Mutating an antibody Fv against a bacterial acyl carrier protein

The target was a bacterial acyl carrier protein, from a family that carries growing acyl chains during biosynthesis. Its site combined an aspartate-rich stretch with neighboring helices and loops bearing hydrophobic side chains.

Target sequence: MKRNAERLRCLAAEREGESICDFARDFDTRQVDTWIVRAVYEQLQYHLADVSPAFPVRASDRLKEDLLLDDDDLDMDIAQEVEQRAGRSLDDTSTNPYFGKVKTVRDLVMFFQSQPK

Starting Fv: VH: QVQLQESGPGLVKPSQTLSLTCSFSGFDEDYEYSRFGWIRQPSGKGLEWLAHISSTGRATYNPSLKSRLTISKDTSKNQVSLKITSVTAADTAVYFCAHDIALFFALDYWGQGTLVTVSS VL: DIQMTQSTSSLSASVGDRVTITCRASQSISSRLNWYQQKPGKAVKLLIYYAKSLESGVPSRFSGSGSGTDYTLTISSLQQEDFATYFCQQSYTRLWTFGQGTKLEIK

Backbone model:
Amino acid sequence: MKRNAERLRCLAAEREGESICDFARDFDTRQVDTWIVRAVYEQLQYHLADVSPAFPVRASDRLKEDLLLDDDDLDMDIAQEVEQRAGRSLDDTSTNPYFGKVKTVRDLVMFFQSQPK
Amino acid sequence: QVQLQESGPGLVKPSQTLSLTCSFSGFDEDYEYSRFGWIRQPSGKGLEWLAHISSTGRATYNPSLKSRLTISKDTSKNQVSLKITSVTAADTAVYFCAHDIALFFALDYWGQGTLVTVSS
Amino acid sequence: DIQMTQSTSSLSASVGDRVTITCRASQSISSRLNWYQQKPGKAVKLLIYYAKSLESGVPSRFSGSGSGTDYTLTISSLQQEDFATYFCQQSYTRLWTFGQGTKLEIK
Repeated sequence: MKRNAERLRCLAAEREGESICDFARDFDTRQVDTWIVRAVYEQLQYHLADVSPAFPVRASDRLKEDLLLDDDDLDMDIAQEVEQRAGRSLDDTSTNPYFGKVKTVRDLVMFFQSQPK
Repeated sequence: QVQLQESGPGLVKPSQTLSLTCSFSGFDEDYEYSRFGWIRQPSGKGLEWLAHISSTGRATYNPSLKSRLTISKDTSKNQVSLKITSVTAADTAVYFCAHDIALFFALDYWGQGTLVTVSS
Repeated sequence: DIQMTQSTSSLSASVGDRVTITCRASQSISSRLNWYQQKPGKAVKLLIYYAKSLESGVPSRFSGSGSGTDYTLTISSLQQEDFATYFCQQSYTRLWTFGQGTKLEIK
């Protein structure tokens, strides 16, 4: 792990008791597929499990600066799993307004939301 | 206007360190987060990926050369550099730098390449 | 390591022909397959990413197909400027690998 785990443990302690329900509250679930919201949340928790079990992820977290994830975590591991679980095609990403601009967890959810089934 | 330009020594003697620099400009992005790789091509042969530097500055290397490679990025100079230690004739090749895009690691822009010959 | 095999190293065709170049991965790569064109004296050009997505500015006569282990680049009507060497590349794992290349020669 090439992360500063101490900072992440502090964030987890500050957020004790937060759940996927708190995370989902930041999205309009009439317009955002709840399968994407769940897949992103669970995959981020999986990748942070060595720091804290069930890490309380927030939509405003910056993927690299706050969660200390890198390109291979995001573009290979997480993206491949979310694509599978949410059933979203990665064809024709050139029209996706979030392509190449994903910085926060919210951006990651909205990237997949912008892809066709 | 996206531009990538490799600069290298042309000729290097065996056992020396090969140093390459790639100057980049024209990307519509924050350069601290730009991602780059180095690829080489020996004469009449295929392409071999050497190294990648991530948007956070983390290096990944081809395992067959890992102990000899160092990639770095200096955003104050808009440069990506590669060093290869202890070179031999097998390191004679055209060296390319390239930018990659999120999600697919597709090398969307390449430099023209710079020839490096390792010869006594 | 994922080996990428382009079984044809050289191919000759005439202007107007439909040309197919194949690429096989040693394991499934879930469409993480990119195609590149290399012409003498020019920068290498990305043609296709994610197996079948056409890069901006690439002529529509180029298309990509395939899944799993078997991938294909097709030029529907060969033009004089398509004389080049074509490489596939997988980006499924952290160790990116290229096929050996297929040199397309125009008769």

All complexes were modeled, and every binding outcome is a prediction rather than a measurement. Numbering runs sequentially along each chain. Binder residues are marked heavy or light, and all others belong to the target. Each trial was compared with the template, the best design so far, which at first was the starting Fv.

Trial 1 changed heavy tyrosine 33 to phenylalanine and light arginine 32 to tyrosine. Heavy Tyr33 had hydrogen-bonded to Glu65, while light Arg32 lay against Gln80 and formed a salt bridge with Glu83. The variant was predicted to bind far more weakly. It could not be placed reliably on the target, so lost polar contacts were only a possible cause.

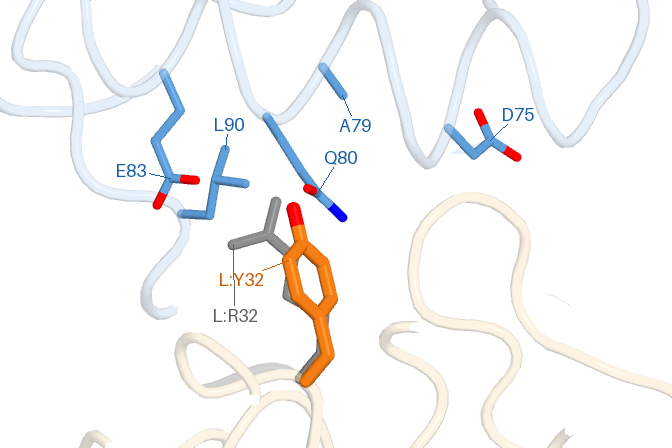
Light arginine 32 to tyrosine, overlaid on the template's pose near Gln80, Glu83 and Leu90, with the old side chain gray, the new one orange and target residues blue. Dashes in these pictures mark polar contacts in a single prediction; the text follows the consensus of the predictions, so the two can differ.

Trial 2 paired heavy tyrosine 33 to phenylalanine with light lysine 52 to serine. The original residues had made the hydrogen bond to Glu65 and a salt bridge to Asp91, respectively. Much weaker binding was predicted, with no dependable pose. Removing either the hydroxyl or the positive charge could have left a target carboxylate without its partner.

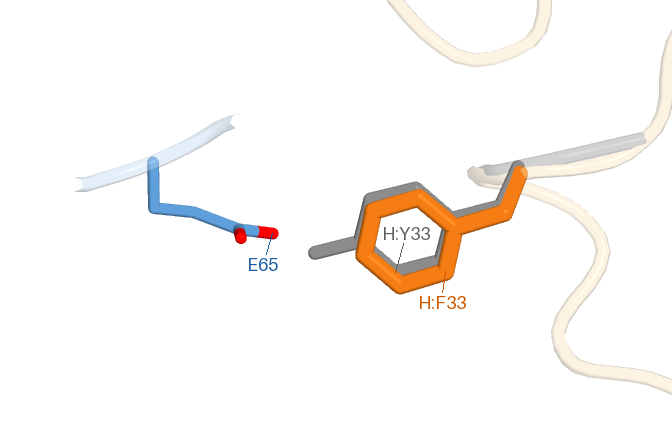
Heavy tyrosine 33 to phenylalanine beside Glu65, overlaid on the template's pose.

Trial 3 changed light arginine 32 to lysine and light serine 53 to tyrosine. The arginine had engaged Gln80 and Glu83, whereas the serine only grazed Asp91 and Asp92. This pair was predicted to bind far more weakly, and its placement was uncertain. Lysine keeps the charge but lacks arginine's flat end, and tyrosine needs more room than serine, so either might have disturbed the fit.

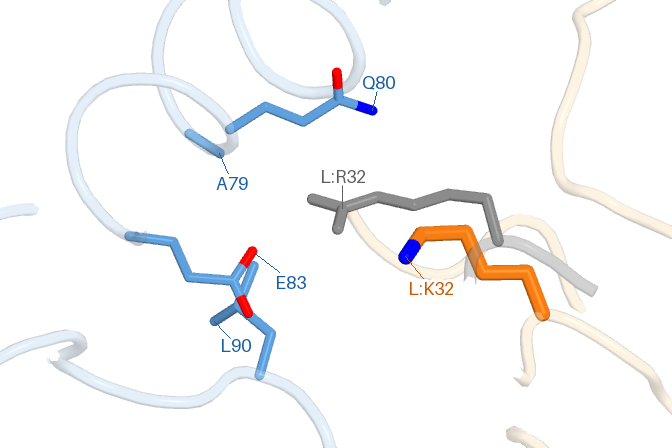
Light arginine 32 to lysine near Ala79, Gln80, Glu83 and Leu90.

Trial 4 combined heavy tyrosine 33 to lysine, at the Glu65 contact, with heavy arginine 58 to glycine. The arginine had formed salt bridges with Asp70 and Asp72. The prediction was for much weaker binding, and no reliable complex emerged. A new positive charge elsewhere apparently could not make up for the removed side chains.

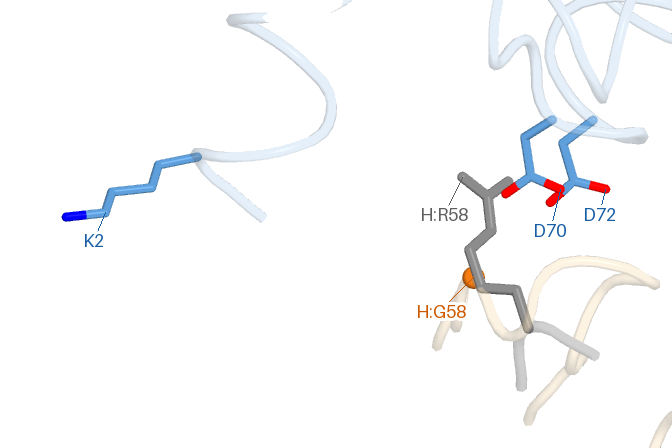
Heavy arginine 58 to glycine near Asp70 and Asp72.

Trial 5 changed heavy phenylalanine 104 to methionine and light arginine 32 to tyrosine. The phenylalanine had rested on Leu90, Thr93 and Phe99, and the arginine on Gln80, with its salt bridge to Glu83. The variant was predicted to bind far more tightly, and both mutations entered the template. Heavy Met104 kept only the Phe99 contact, while light Tyr32 covered Gln80 and Leu90 and hydrogen-bonded to Glu83. The tyrosine may have suited this mixed surface by offering both a ring and a hydroxyl.

Elsewhere, heavy Asp28 and heavy Glu32 gained salt bridges to Lys101 and Lys64, respectively, and heavy Tyr31 met Gly100. Heavy Tyr33 lost its bond to Glu65, heavy Arg35 its salt bridge to Asp71, and heavy Leu103 its contact with Phe99. Neither mutation could be credited alone, particularly as light Tyr32 had also appeared in trial 1.

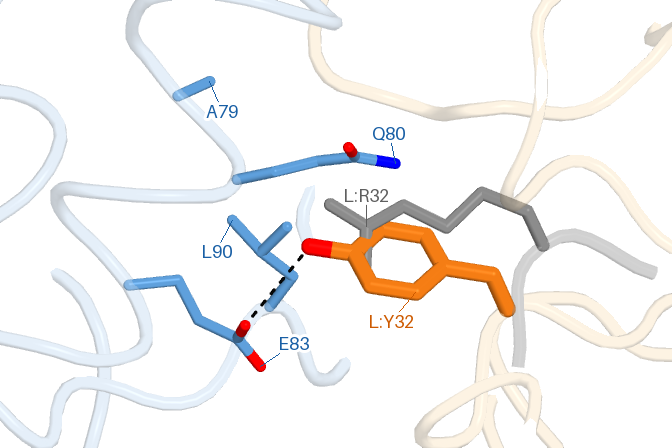
Light arginine 32 to tyrosine among Ala79, Gln80, Glu83 and Leu90.

Trial 6 repeated heavy tyrosine 33 to phenylalanine and light lysine 52 to serine on the new template. Here heavy Tyr33 hydrogen-bonded to the backbone of Lys64 and Leu69 and nestled against Lys64, Asp70, Asp71 and Leu74. Light Lys52 still paired with Asp91. Again the variant was predicted to bind far more weakly, without a trustworthy pose. Phenylalanine cannot make those backbone bonds, which offered one plausible reason.

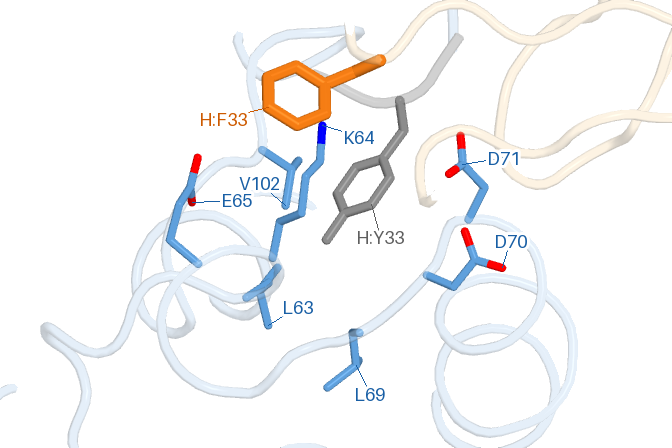
Heavy tyrosine 33 to phenylalanine, overlaid on the template's pose near Lys64, Leu69, Asp70 and Asp71.

Trial 7 changed heavy histidine 52 to leucine and light arginine 94 to histidine. Heavy His52 had hydrogen-bonded to Asp72, and light Arg94 had lain along Asp72 and Met76 while pairing with Asp77. Predicted binding was much weaker. Heavy Leu52 found no lasting contact, and light His94 only brushed Asp72 and Met76. Hydrogen bonds from heavy Ser54 to Asp70 and heavy Thr60 to Asp72 also disappeared. The acidic stretch probably needed the donor and charge that had been removed.

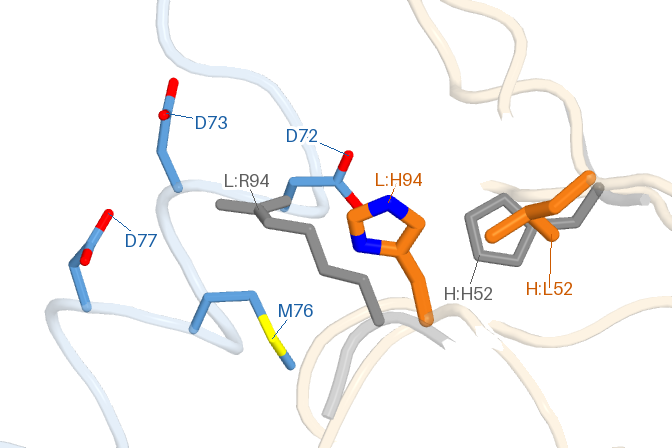
Light arginine 94 to histidine and heavy histidine 52 to leucine around Asp72, Asp73, Met76 and Asp77.

Trial 8 introduced heavy threonine 56 to aspartate and light lysine 52 to glutamate. The threonine had touched Lys64 and hydrogen-bonded to Asp70, and the lysine had paired with Asp91. This variant was predicted to bind far more weakly. It adopted a different pose, with heavy Asp56 bonded backbone to backbone with Thr29 and lying against Gln31 and the like-charged Asp33. Light Glu52 had no stable partner. Repulsion from Asp70 and Asp91 may have disfavored the original pose.

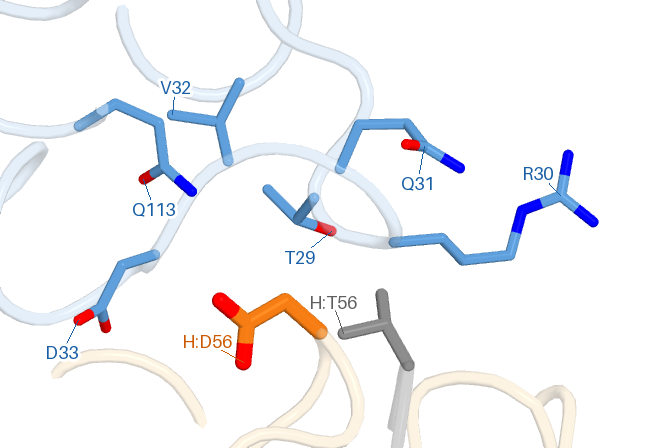
Heavy threonine 56 to aspartate near Thr29, Gln31 and Asp33, with the template overlaid on the new pose.

Trial 9 changed heavy glutamate 32 to tryptophan and heavy serine 54 to histidine. The glutamate had paired with Lys64, touched Lys103 and made backbone hydrogen bonds to Lys64 and Gly100, close to the like-charged Glu65. The serine had hydrogen-bonded to Asp70 and touched Asp71. The variant was predicted to bind more weakly. Heavy Trp32 kept the Gly100 bond and spread over Lys64, Glu65, Val102 and Lys103, while heavy His54 contacted Asp70 through Asp72 and bonded to Asp71. Despite some gains elsewhere, heavy Asp28 lost Lys101, and heavy His52 and heavy Thr60 lost their bonds to Asp72. The added packing seemingly did not repay the polar losses.

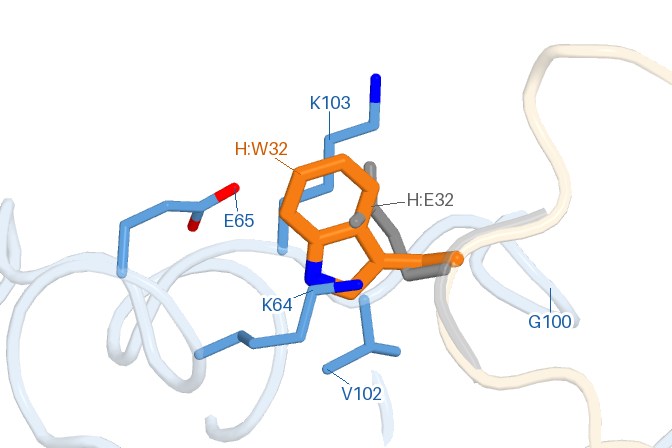
Heavy glutamate 32 to tryptophan among Lys64, Glu65, Gly100, Val102 and Lys103.

Trial 10 joined heavy tyrosine 33 to phenylalanine with heavy leucine 103 to methionine. The tyrosine had held the backbone of Lys64 and Leu69. The leucine had sat against Leu74, Val102 and Phe111, with its backbone bonded to Asp75. Far weaker binding was predicted, and the pose was unresolved. The missing hydroxyl was again a suspect, leaving the methionine's own effect unknown.

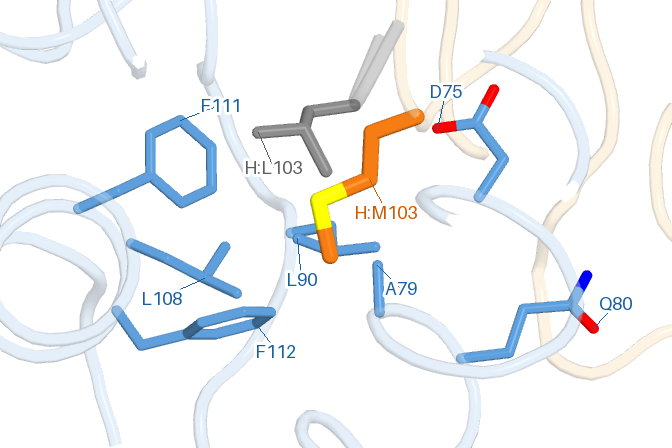
Heavy leucine 103 to methionine, overlaid on the template's pose near Asp75, Leu108 and Phe111.

Trial 11 changed heavy serine 55 to arginine and heavy arginine 58 to serine. Heavy Ser55 had hydrogen-bonded to Lys64 and Asp71, and heavy Arg58 had formed salt bridges with Asp70 and Asp73. The swapped design was predicted to bind far more weakly and had no convincing placement. Net charge was unchanged, suggesting that the location of charge and bulk mattered.

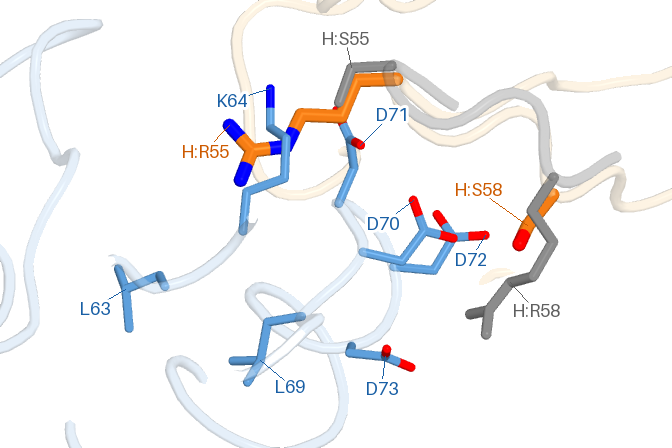
Heavy serine 55 to arginine and heavy arginine 58 to serine, overlaid on the template's pose near Lys64, Asp70, Asp71 and Asp73.

Trial 12 combined heavy tyrosine 31 to leucine with heavy tyrosine 33 to phenylalanine. The first tyrosine had rested on Gly100, and the second had bonded to the Lys64 and Leu69 backbone. Binding was predicted to be much weaker. Neither replacement held a steady contact, and packing by heavy Ile101 on Gly100, light Ser53 on Asp92 and light Arg94 on Asp72 was lost. One or both tyrosines may have helped seat the whole Fv.

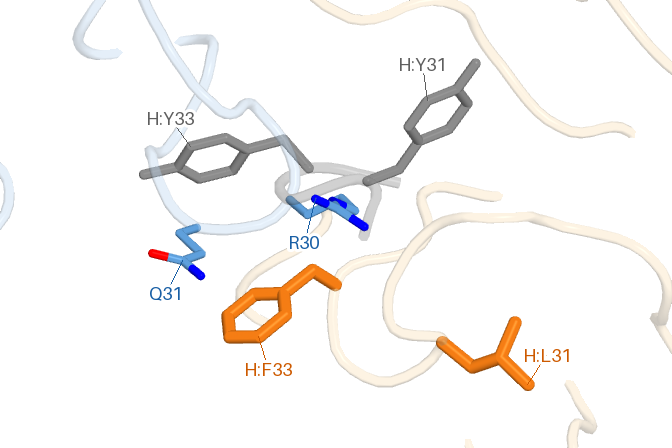
Heavy tyrosine 33 to phenylalanine and heavy tyrosine 31 to leucine, with Arg30 and Gln31 drawn and the template overlaid on the new pose.

Trial 13 paired heavy tyrosine 31 to leucine, at the Gly100 contact, with heavy alanine 59 to glycine, which had no regular target partner. This design was predicted to bind far more weakly. With no reliable pose, contacts could not explain the result, although losing the ring or loosening a loop with glycine might have contributed.

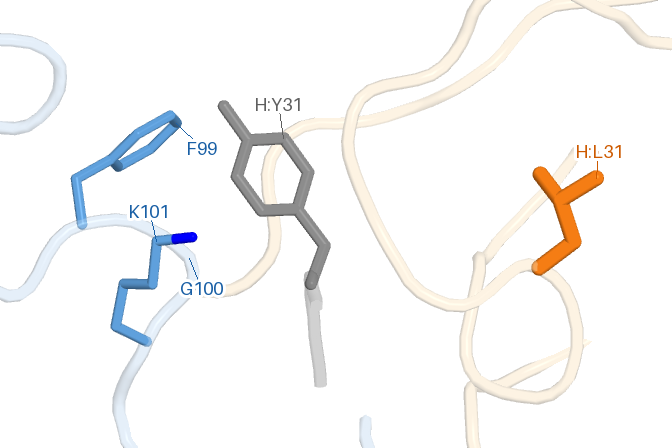
Heavy tyrosine 31 to leucine, overlaid on the template's pose near Phe99, Gly100 and Lys101.

Trial 14 changed heavy threonine 60 to valine and light tyrosine 92 to lysine. The threonine had hydrogen-bonded to Asp72, and the tyrosine had made a backbone hydrogen bond to Gln80. The variant was predicted to bind more tightly and became the template. Light Lys92 kept the backbone bond and added a side-chain bond to Gln80, while heavy Val60 only skimmed Asp72. Light Arg94 gained a salt bridge to Asp73 and heavy Leu103 a backbone bond to Thr93, though heavy Ser54 lost its Asp70 bond and heavy Ile101 its Gly100 contact. An extra donor and positive charge near an acidic surface may have helped, but the mutations were not tested separately.

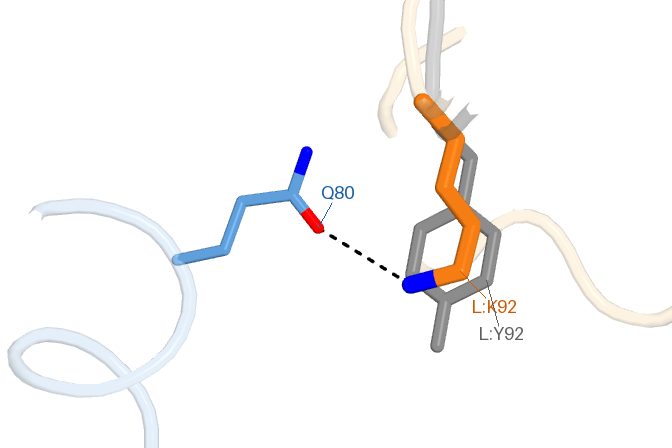
Light tyrosine 92 to lysine beside Gln80.

The trial 14 design was the best overall and was predicted to bind far more tightly than the starting Fv. It carried heavy Val60, heavy Met104, light Tyr32 and light Lys92.

Final Fv: VH: QVQLQESGPGLVKPSQTLSLTCSFSGFDEDYEYSRFGWIRQPSGKGLEWLAHISSTGRAVYNPSLKSRLTISKDTSKNQVSLKITSVTAADTAVYFCAHDIALMFALDYWGQGTLVTVSS VL: DIQMTQSTSSLSASVGDRVTITCRASQSISSYLNWYQQKPGKAVKLLIYYAKSLESGVPSRFSGSGSGTDYTLTISSLQQEDFATYFCQQSKTRLWTFGQGTKLEIK

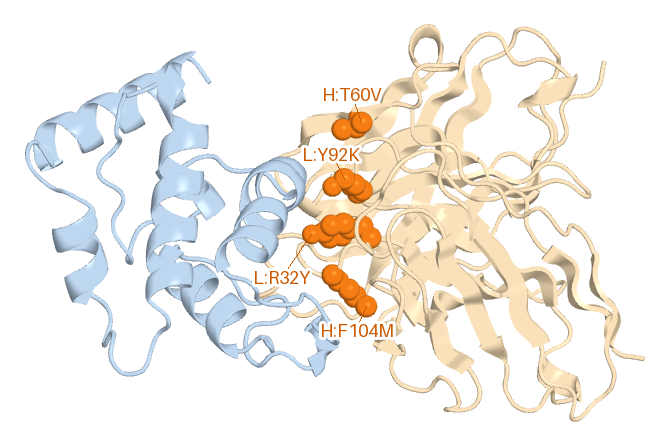
The final complex, with the target pale blue, the binder pale orange and side chains that differ from the start as orange spheres.

The predictions favored well-placed positive charges and hydrogen-bond donors along the acidic stretch from Asp70 to Asp77, supplied by heavy Arg35, heavy His52, heavy Ser55, heavy Arg58 and light Arg94. Next to it, they favored heavy Tyr31 on Gly100, an acid at heavy 32 for Lys64, and a ring with a hydroxyl at heavy 33. Hydrophobic side chains at heavy 101 and 103 to 105 covered Leu74, Leu90, Phe99, Val102 and Phe111. Tyrosines at light 32 and 50 served both Glu83 and Leu90, and light Lys92 bonded to Gln80.

The predictions disfavored designs that replaced heavy Tyr31 or heavy Tyr33, removed or moved the arginines facing the aspartates, put acids opposite Asp70 and Asp91, or enlarged the serines at heavy 54 and 55. Because every mutation came with a partner, these preferences for individual positions remained inferences.